The target is a helix-turn-helix DNA binding domain protein: MVNAAGTAKIRRIAGLRTNKQFADTVGVDPATVSRILAGKTTPGARYIAGCIQAFGLDCFEDLFTVTSSEQDVVA

The starting antibody Fv, with heavy (HC) and light (LC) chains each numbered sequentially: VH: EVQLVESGGGLVQPGGSLRLSCAASGFNFPFSYMSWVRQAPGKGPEWVANISPFGSATHYVDSVKGRFTISRDNAKNSLYLQMNSLRAEDTAVYYCARDNYDTRKFGYWGQGTLVTVSS VL: DIQMTQSPSSLSASVGDRVTVTCRASEFISNGLNWYQQKPGKAPKVLIYAASNLQSGVPSRFSGSGSGTDFTLTISSLQPEDFATYYCQQGYRRPLTFGQGTKLEIK

Predicted complex (target, then binder):
Amino acid sequence: MVNAAGTAKIRRIAGLRTNKQFADTVGVDPATVSRILAGKTTPGARYIAGCIQAFGLDCFEDLFTVTSSEQDVVA
Amino acid sequence: EVQLVESGGGLVQPGGSLRLSCAASGFNFPFSYMSWVRQAPGKGPEWVANISPFGSATHYVDSVKGRFTISRDNAKNSLYLQMNSLRAEDTAVYYCARDNYDTRKFGYWGQGTLVTVSS
Amino acid sequence: DIQMTQSPSSLSASVGDRVTVTCRASEFISNGLNWYQQKPGKAPKVLIYAASNLQSGVPSRFSGSGSGTDFTLTISSLQPEDFATYYCQQGYRRPLTFGQGTKLEIK
């Protein structure tokens, strides 16, 4: 799942004001980006890989929704 | 040159509070995962908490959950640890460290700030 | 929690010796192990990450091996600046945990 709030924060800092600018940076067409950010399409491998390449793996949990209670309670 | 400089340590009574700060420079702090790691005198390090670059994920060791809060201010390149309900076992040098989502290595450390919890 | 057990607790060696330190995880951690050096009054410094990868700027006399539960740090020819305490740390699962250290002393 896309983390829309986290993605918006990253775009603000990176100066990627338009979906086209974000799409160019991530390497996915703007229409696909628009559908993903609107929650209409699940992000595929190309979108995920592009985000990691552009922003670094450290931002993964800011870009995508992960169940934090499972990560905290892993035992 | 990467620099991490901790401040805010000191002597506090049990049940008291302290706020630690860490000033970062020389790397892309806003896009970096960050941790607090502590080391009691004569002991090995203990991971305390970490936070994702934009704050979407925070994690704590069980012994501090509900008492400590990690936070960050990316505009100021600063990391924080609010410590409440302090106990004697919280006595340690507290390090700010650059974390890594992939390997969970702590590639850069500050020099630490001493927290002493004692009557 | 994953307990990390280092051995030996301390070790005496001479300059030029080959030194081996071991670390055992209480559970399977794949290659999720990092090694650190710490000198008195200083913060730890990462040497090896993901079991066998040498951190940039660390001399090639340091190497790491192992996977699963048993890991080894090797110094191929000990130098005077290598006398320190060494820690392993698993990065496989939270809470992230460290060993209790191996102190390397001059003989």

All structures and outcomes here are computed, not measured in a lab.

Does substituting HC Phe31 to Tyr, Tyr33 to Phe and Tyr101 to Leu improve, impair or maintain binding? On the target, whose residues carry no chain label, HC Phe31 touches Ile10, Ile13, Phe55 and Cys59. HC Tyr33 hydrogen-bonds to Asp58 and Glu61, and HC Tyr101 lies along Leu57, Asp58, Phe60 and Glu61. Predicted binding is greatly impaired. No reliable pose emerges, leaving the cause open.

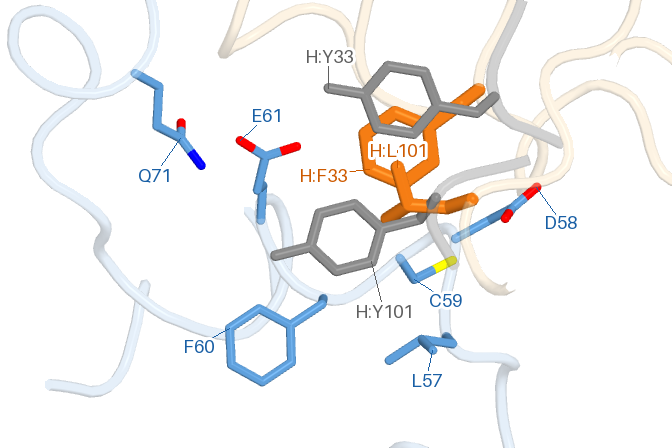
HC Tyr101 to Leu and Tyr33 to Phe, overlaid on the earlier pose near Asp58 and Glu61, with old side chains gray, new ones orange and target residues blue. Dashes in these pictures mark polar contacts in a single prediction; the text goes by what most predictions agree on, which may be fewer bonds.

Would HC Ser52 to Arg, His59 to Leu and Tyr101 to His be worth keeping? HC Ser52 hydrogen-bonds to Asp62, HC His59 grazes Glu61, and HC Tyr101 spans Leu57 to Glu61. No, predicted binding declines sharply. The placement is uncertain, though arginine may be too bulky for the serine's spot.

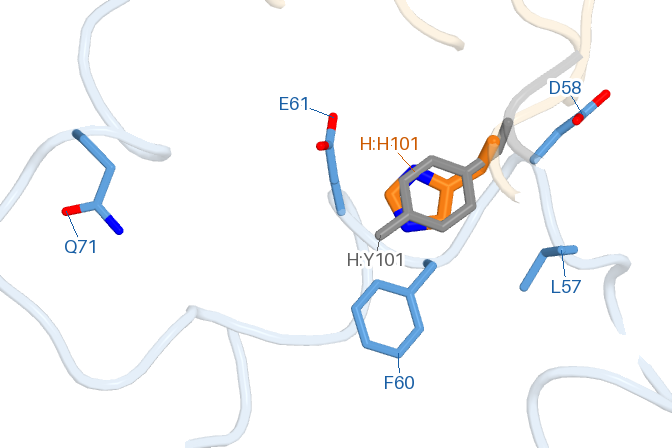
HC Tyr101 to His near Leu57, Asp58, Phe60 and Glu61.

Would HC Phe31 to Tyr, Phe54 to Asn and Ser56 to Arg be preferred over the starting design? Both phenylalanines cover Ile10, Ile13 and Cys59, while HC Ser56 hydrogen-bonds to Asn3 and Asp62. No, the original is predicted to bind far better. The variant finds no dependable pose; polar groups may suit this greasy patch poorly.

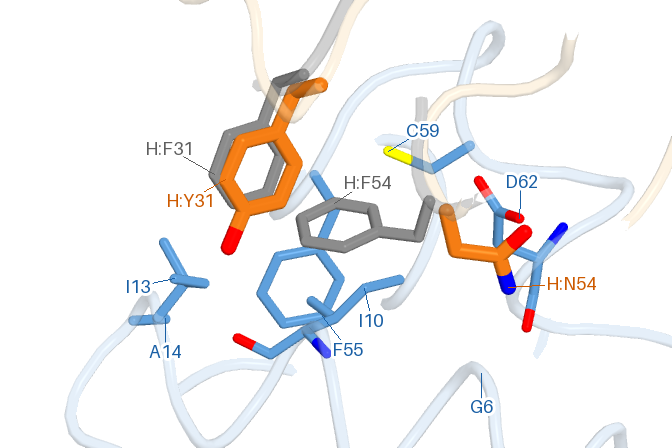
HC Phe54 to Asn and Phe31 to Tyr, overlaid on the earlier pose near Ile10 and Ile13.

How does binding respond to HC Ser56 to Asn, Ala57 to Gly and Arg104 to Tyr? The serine bonds to Asn3 and Asp62, the alanine rests on Glu61, and the arginine brushes it. Computed binding falls steeply. With the pose unsettled, contacts cannot say why.

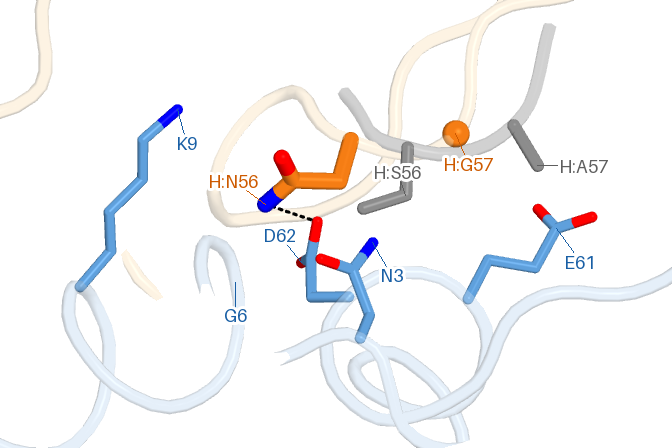
HC Ser56 to Asn and Ala57 to Gly near Asn3, Glu61 and Asp62.

Are HC Ala57 to Pro, Asn100 to Tyr and Asp102 to Gly worth adopting? The alanine meets Glu61, the asparagine skims Asp58, and the aspartate touches Leu57. No, expected binding drops far. No trustworthy structure results, although proline and glycine could both disturb loop shape.

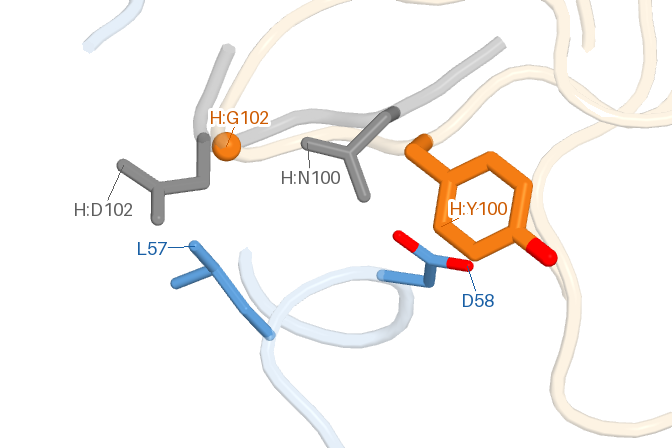
HC Asp102 to Gly and Asn100 to Tyr near Leu57 and Asp58.

Would HC Tyr33 to Leu, Phe54 to Tyr and Asp102 to Ser engage the target better? The old residues contact, respectively, Asp58 and Glu61, the Ile10 patch, and Leu57. No, modelled binding is weaker. HC Leu33 misses Glu61, which HC His59 picks up, and HC Phe31 leaves Ile10, Ile13 and Phe55. That lost hydrophobic cover may outweigh the gain.

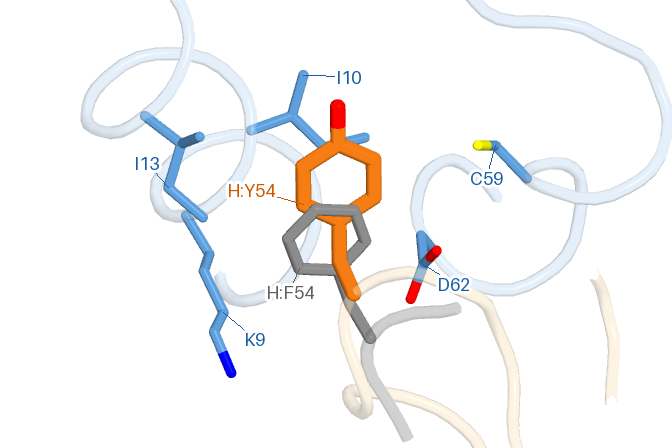
HC Phe54 to Tyr near Lys9, Ile10, Ile13 and Asp62.

What do HC Thr58 to Lys, Asn100 to Thr and Asp102 to Arg do to binding? The threonine has no lasting contact, the asparagine grazes Asp58, and the aspartate touches Leu57. Predicted binding improves, and all three carry forward in the best design so far. Their own contacts hardly change, but HC Arg104 gains a salt bridge to Glu61, while HC Phe31 loses Ile10. Added positive charge plausibly suits this acidic surface, though no single substitution can be credited.

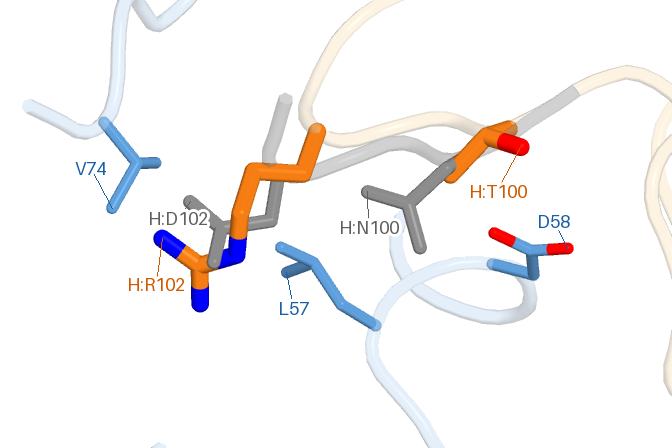
HC Asp102 to Arg and Asn100 to Thr near Leu57 and Asp58.

Would HC Phe31 to Trp, Pro53 to Leu and Tyr101 to Asn be worth keeping? The phenylalanine touches Ile13, Phe55 and Cys59, the proline Asp58 and Cys59, and the tyrosine Leu57, Asp58, Phe60 and Glu61. No, predicted binding suffers badly. HC Trp31 misses Phe55, HC Asn101 only skims Asp58, and HC Tyr33 loses its backbone bond there. The short asparagine probably leaves too much uncovered.

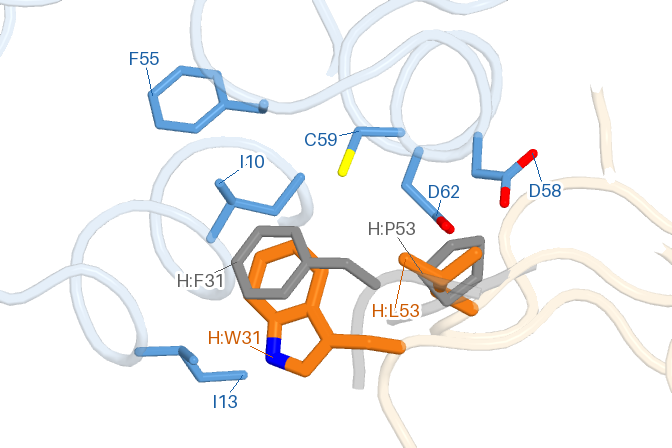
HC Phe31 to Trp and Pro53 to Leu near Ile13, Phe55 and Cys59.

Would HC Ser56 to Ala be preferred over the best design so far? This CDR-H2 serine hydrogen-bonds to Asn3 and Asp62. No, expected binding weakens. Alanine keeps the backbone bond to Asp62 but loses the side-chain bonds, suggesting that the hydroxyl matters.

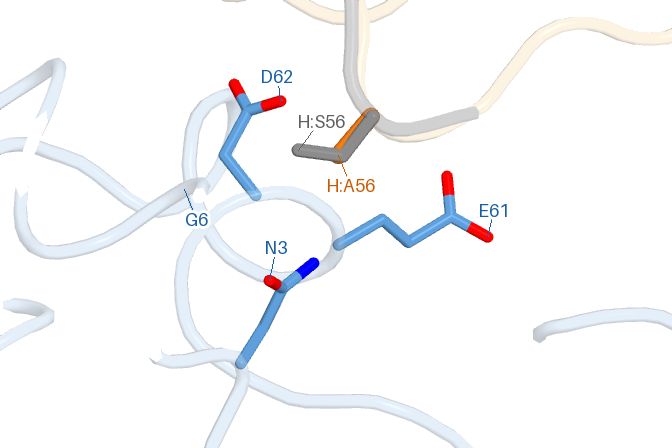
HC Ser56 to Ala near Asn3 and Asp62.

Do HC Thr100 to Met, HC Tyr101 to His and LC Gly91 to Tyr help or hinder? The threonine brushes Asp58, the tyrosine spans Leu57 to Glu61, and the glycine makes no stable contact. They are predicted to hinder binding. Histidine reaches only Leu57 and Asp58, and neither other newcomer holds the target. HC Arg104 and LC Arg94 lose their salt bridges to Glu61, so weaker engagement there may be responsible.

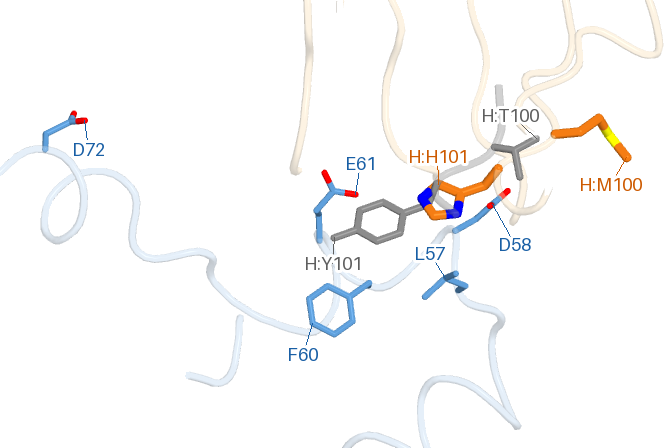
HC Tyr101 to His and Thr100 to Met near Asp58 and Glu61.

Is HC Tyr33 to Asp worth adopting? This CDR-H1 tyrosine lies against Asp58 and Glu61, hydrogen-bonding to both. No, computed binding declines greatly. Aspartate loses Glu61 and puts negative charge beside Asp58. Repulsion is the likely problem, and neighboring contacts with Ile13 and Asn3 also vanish.

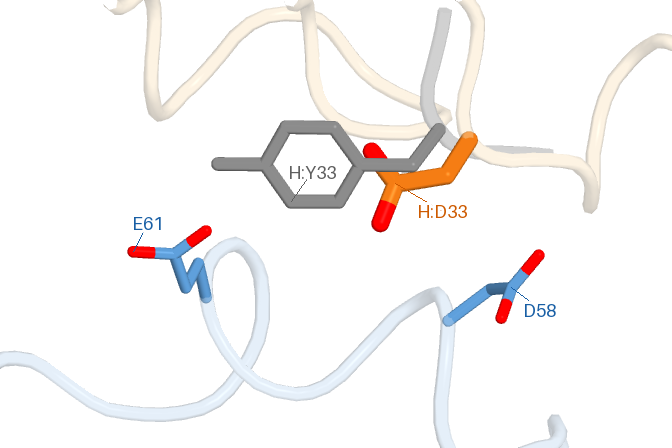
HC Tyr33 to Asp near Asp58 and Glu61.

Would HC Phe31 to Val outdo the best design so far? The ring sits against Ile13, Phe55 and Cys59. No, predicted binding is much weaker. Valine reaches only Cys59 and seems too small to cover this hydrophobic patch.

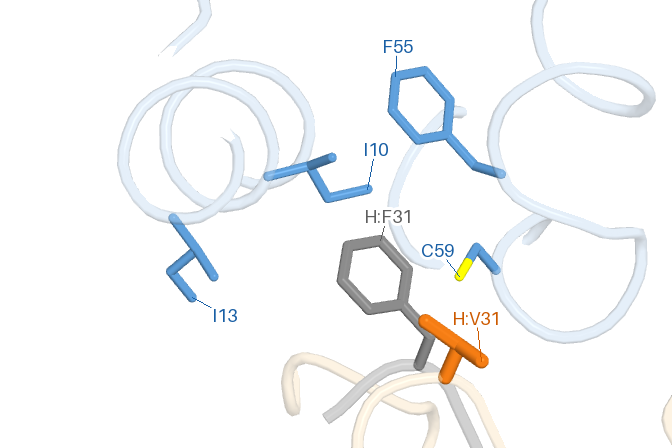
HC Phe31 to Val near Ile13, Phe55 and Cys59.

Do HC Tyr33 to Arg, Ser56 to Ala and Thr100 to Arg raise or lower affinity? The tyrosine bonds to Asp58 and Glu61, the serine bonds to Asn3 and Asp62, and the threonine skims Asp58. Predicted affinity falls. HC Arg33 pairs with Glu61 and HC Arg100 with Asp58, but the serine's hydroxyl bonds and HC Arg104's salt bridge disappear. Since the alanine is unfavorable alone, the arginines' own effect remains unclear.

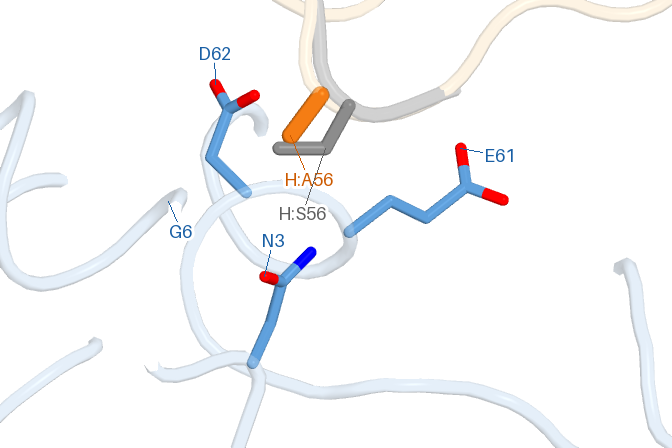
HC Ser56 to Ala near Asn3, Glu61 and Asp62.

Would HC Phe54 to Tyr be worth keeping by itself? The ring nestles among Lys9, Ile10, Ile13, Cys59 and Asp62. No, modelled binding drops sharply. Tyrosine gains a backbone hydrogen bond with Lys9, but HC Phe31 loses Ile13, HC Gly55 loses its bond to Asp62, and HC Ser56 loses Asn3. Accommodating the hydroxyl may displace these neighbors.

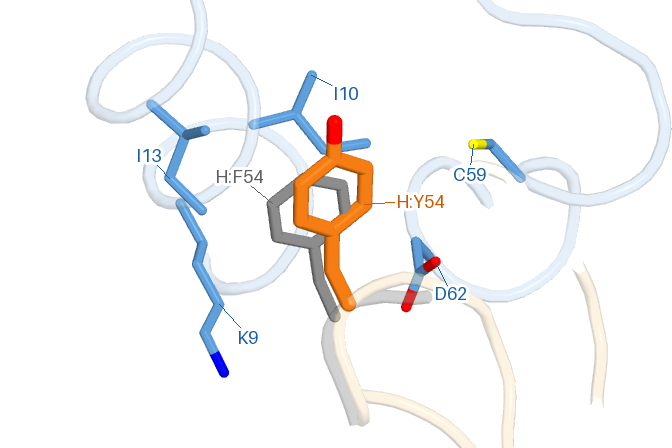
HC Phe54 to Tyr near Lys9, Ile10, Ile13 and Cys59.

Would HC Phe31 to Ile, Pro53 to Leu and Phe54 to Tyr be preferred? All three original residues touch Cys59, and both rings touch Ile13. No, the best design so far is expected to bind far better. No convincing pose forms, and the tyrosine alone could account for a large decline.

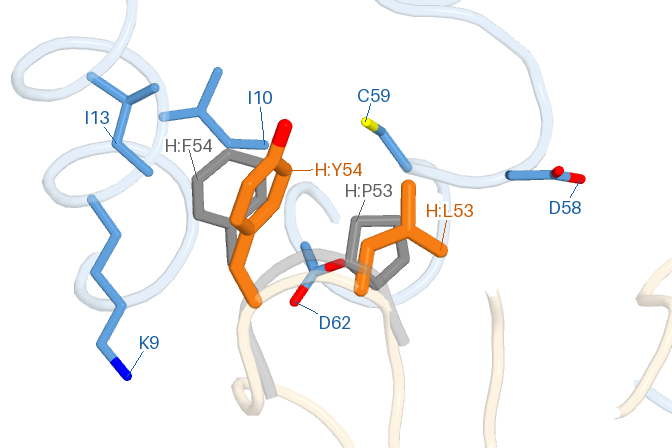
HC Phe54 to Tyr and Pro53 to Leu near Ile13, Asp58 and Cys59.

Does HC Tyr101 to Arg improve, impair or maintain binding? This CDR-H3 tyrosine covers Leu57, Asp58, Phe60 and Glu61, with a backbone hydrogen bond to Asp58. Predicted binding improves, and the substitution stays. Arginine preserves those contacts and forms a salt bridge with Glu61, replacing those from HC Arg104 and LC Arg94; the latter now rests on Asp72. It probably combines the tyrosine's reach with a complementary charge.

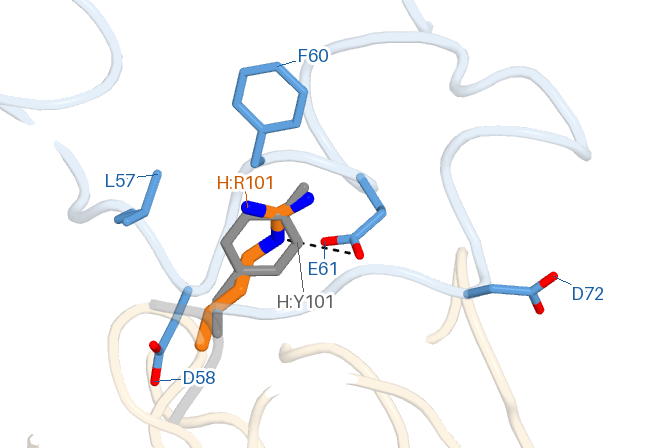
HC Tyr101 to Arg near Leu57, Asp58, Phe60 and Glu61.

The best design overall carries HC Thr58 to Lys, Asn100 to Thr, Tyr101 to Arg and Asp102 to Arg: VH: EVQLVESGGGLVQPGGSLRLSCAASGFNFPFSYMSWVRQAPGKGPEWVANISPFGSAKHYVDSVKGRFTISRDNAKNSLYLQMNSLRAEDTAVYYCARDTRRTRKFGYWGQGTLVTVSS VL: DIQMTQSPSSLSASVGDRVTVTCRASEFISNGLNWYQQKPGKAPKVLIYAASNLQSGVPSRFSGSGSGTDFTLTISSLQPEDFATYYCQQGYRRPLTFGQGTKLEIK

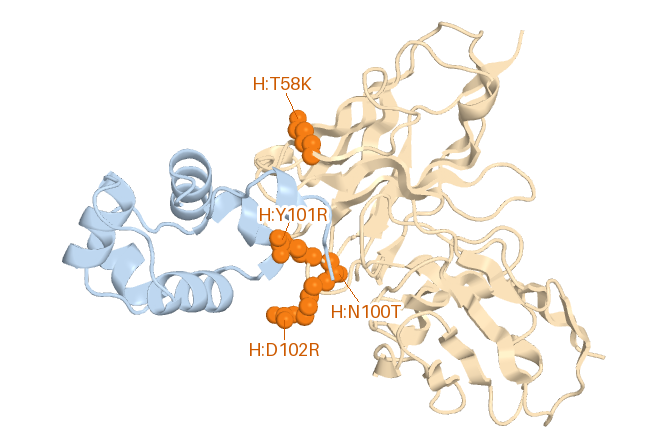
The final complex, with the target pale blue, the binder pale orange and the substituted side chains as orange spheres.

The predictions favor phenylalanines at HC 31 and 54 over the target's hydrophobic Ile10, Ile13, Phe55 and Cys59. Along the acidic Asp58, Glu61 and Asp62, they favor hydrogen bonds from HC Tyr33, Ser52 and Ser56, and a long, positive side chain at HC 101. HC Pro53 and Ala57 fill in nearby, while LC Tyr92, Arg93 and Arg94 meet the target's tail, though these contacts are not tested individually. Extra positive charge in CDR-H3 appears welcome when the existing contacts survive. The predictions argue against shrinking HC 31, adding a hydroxyl at HC 54, removing one at HC 56, or placing an acid at HC 33.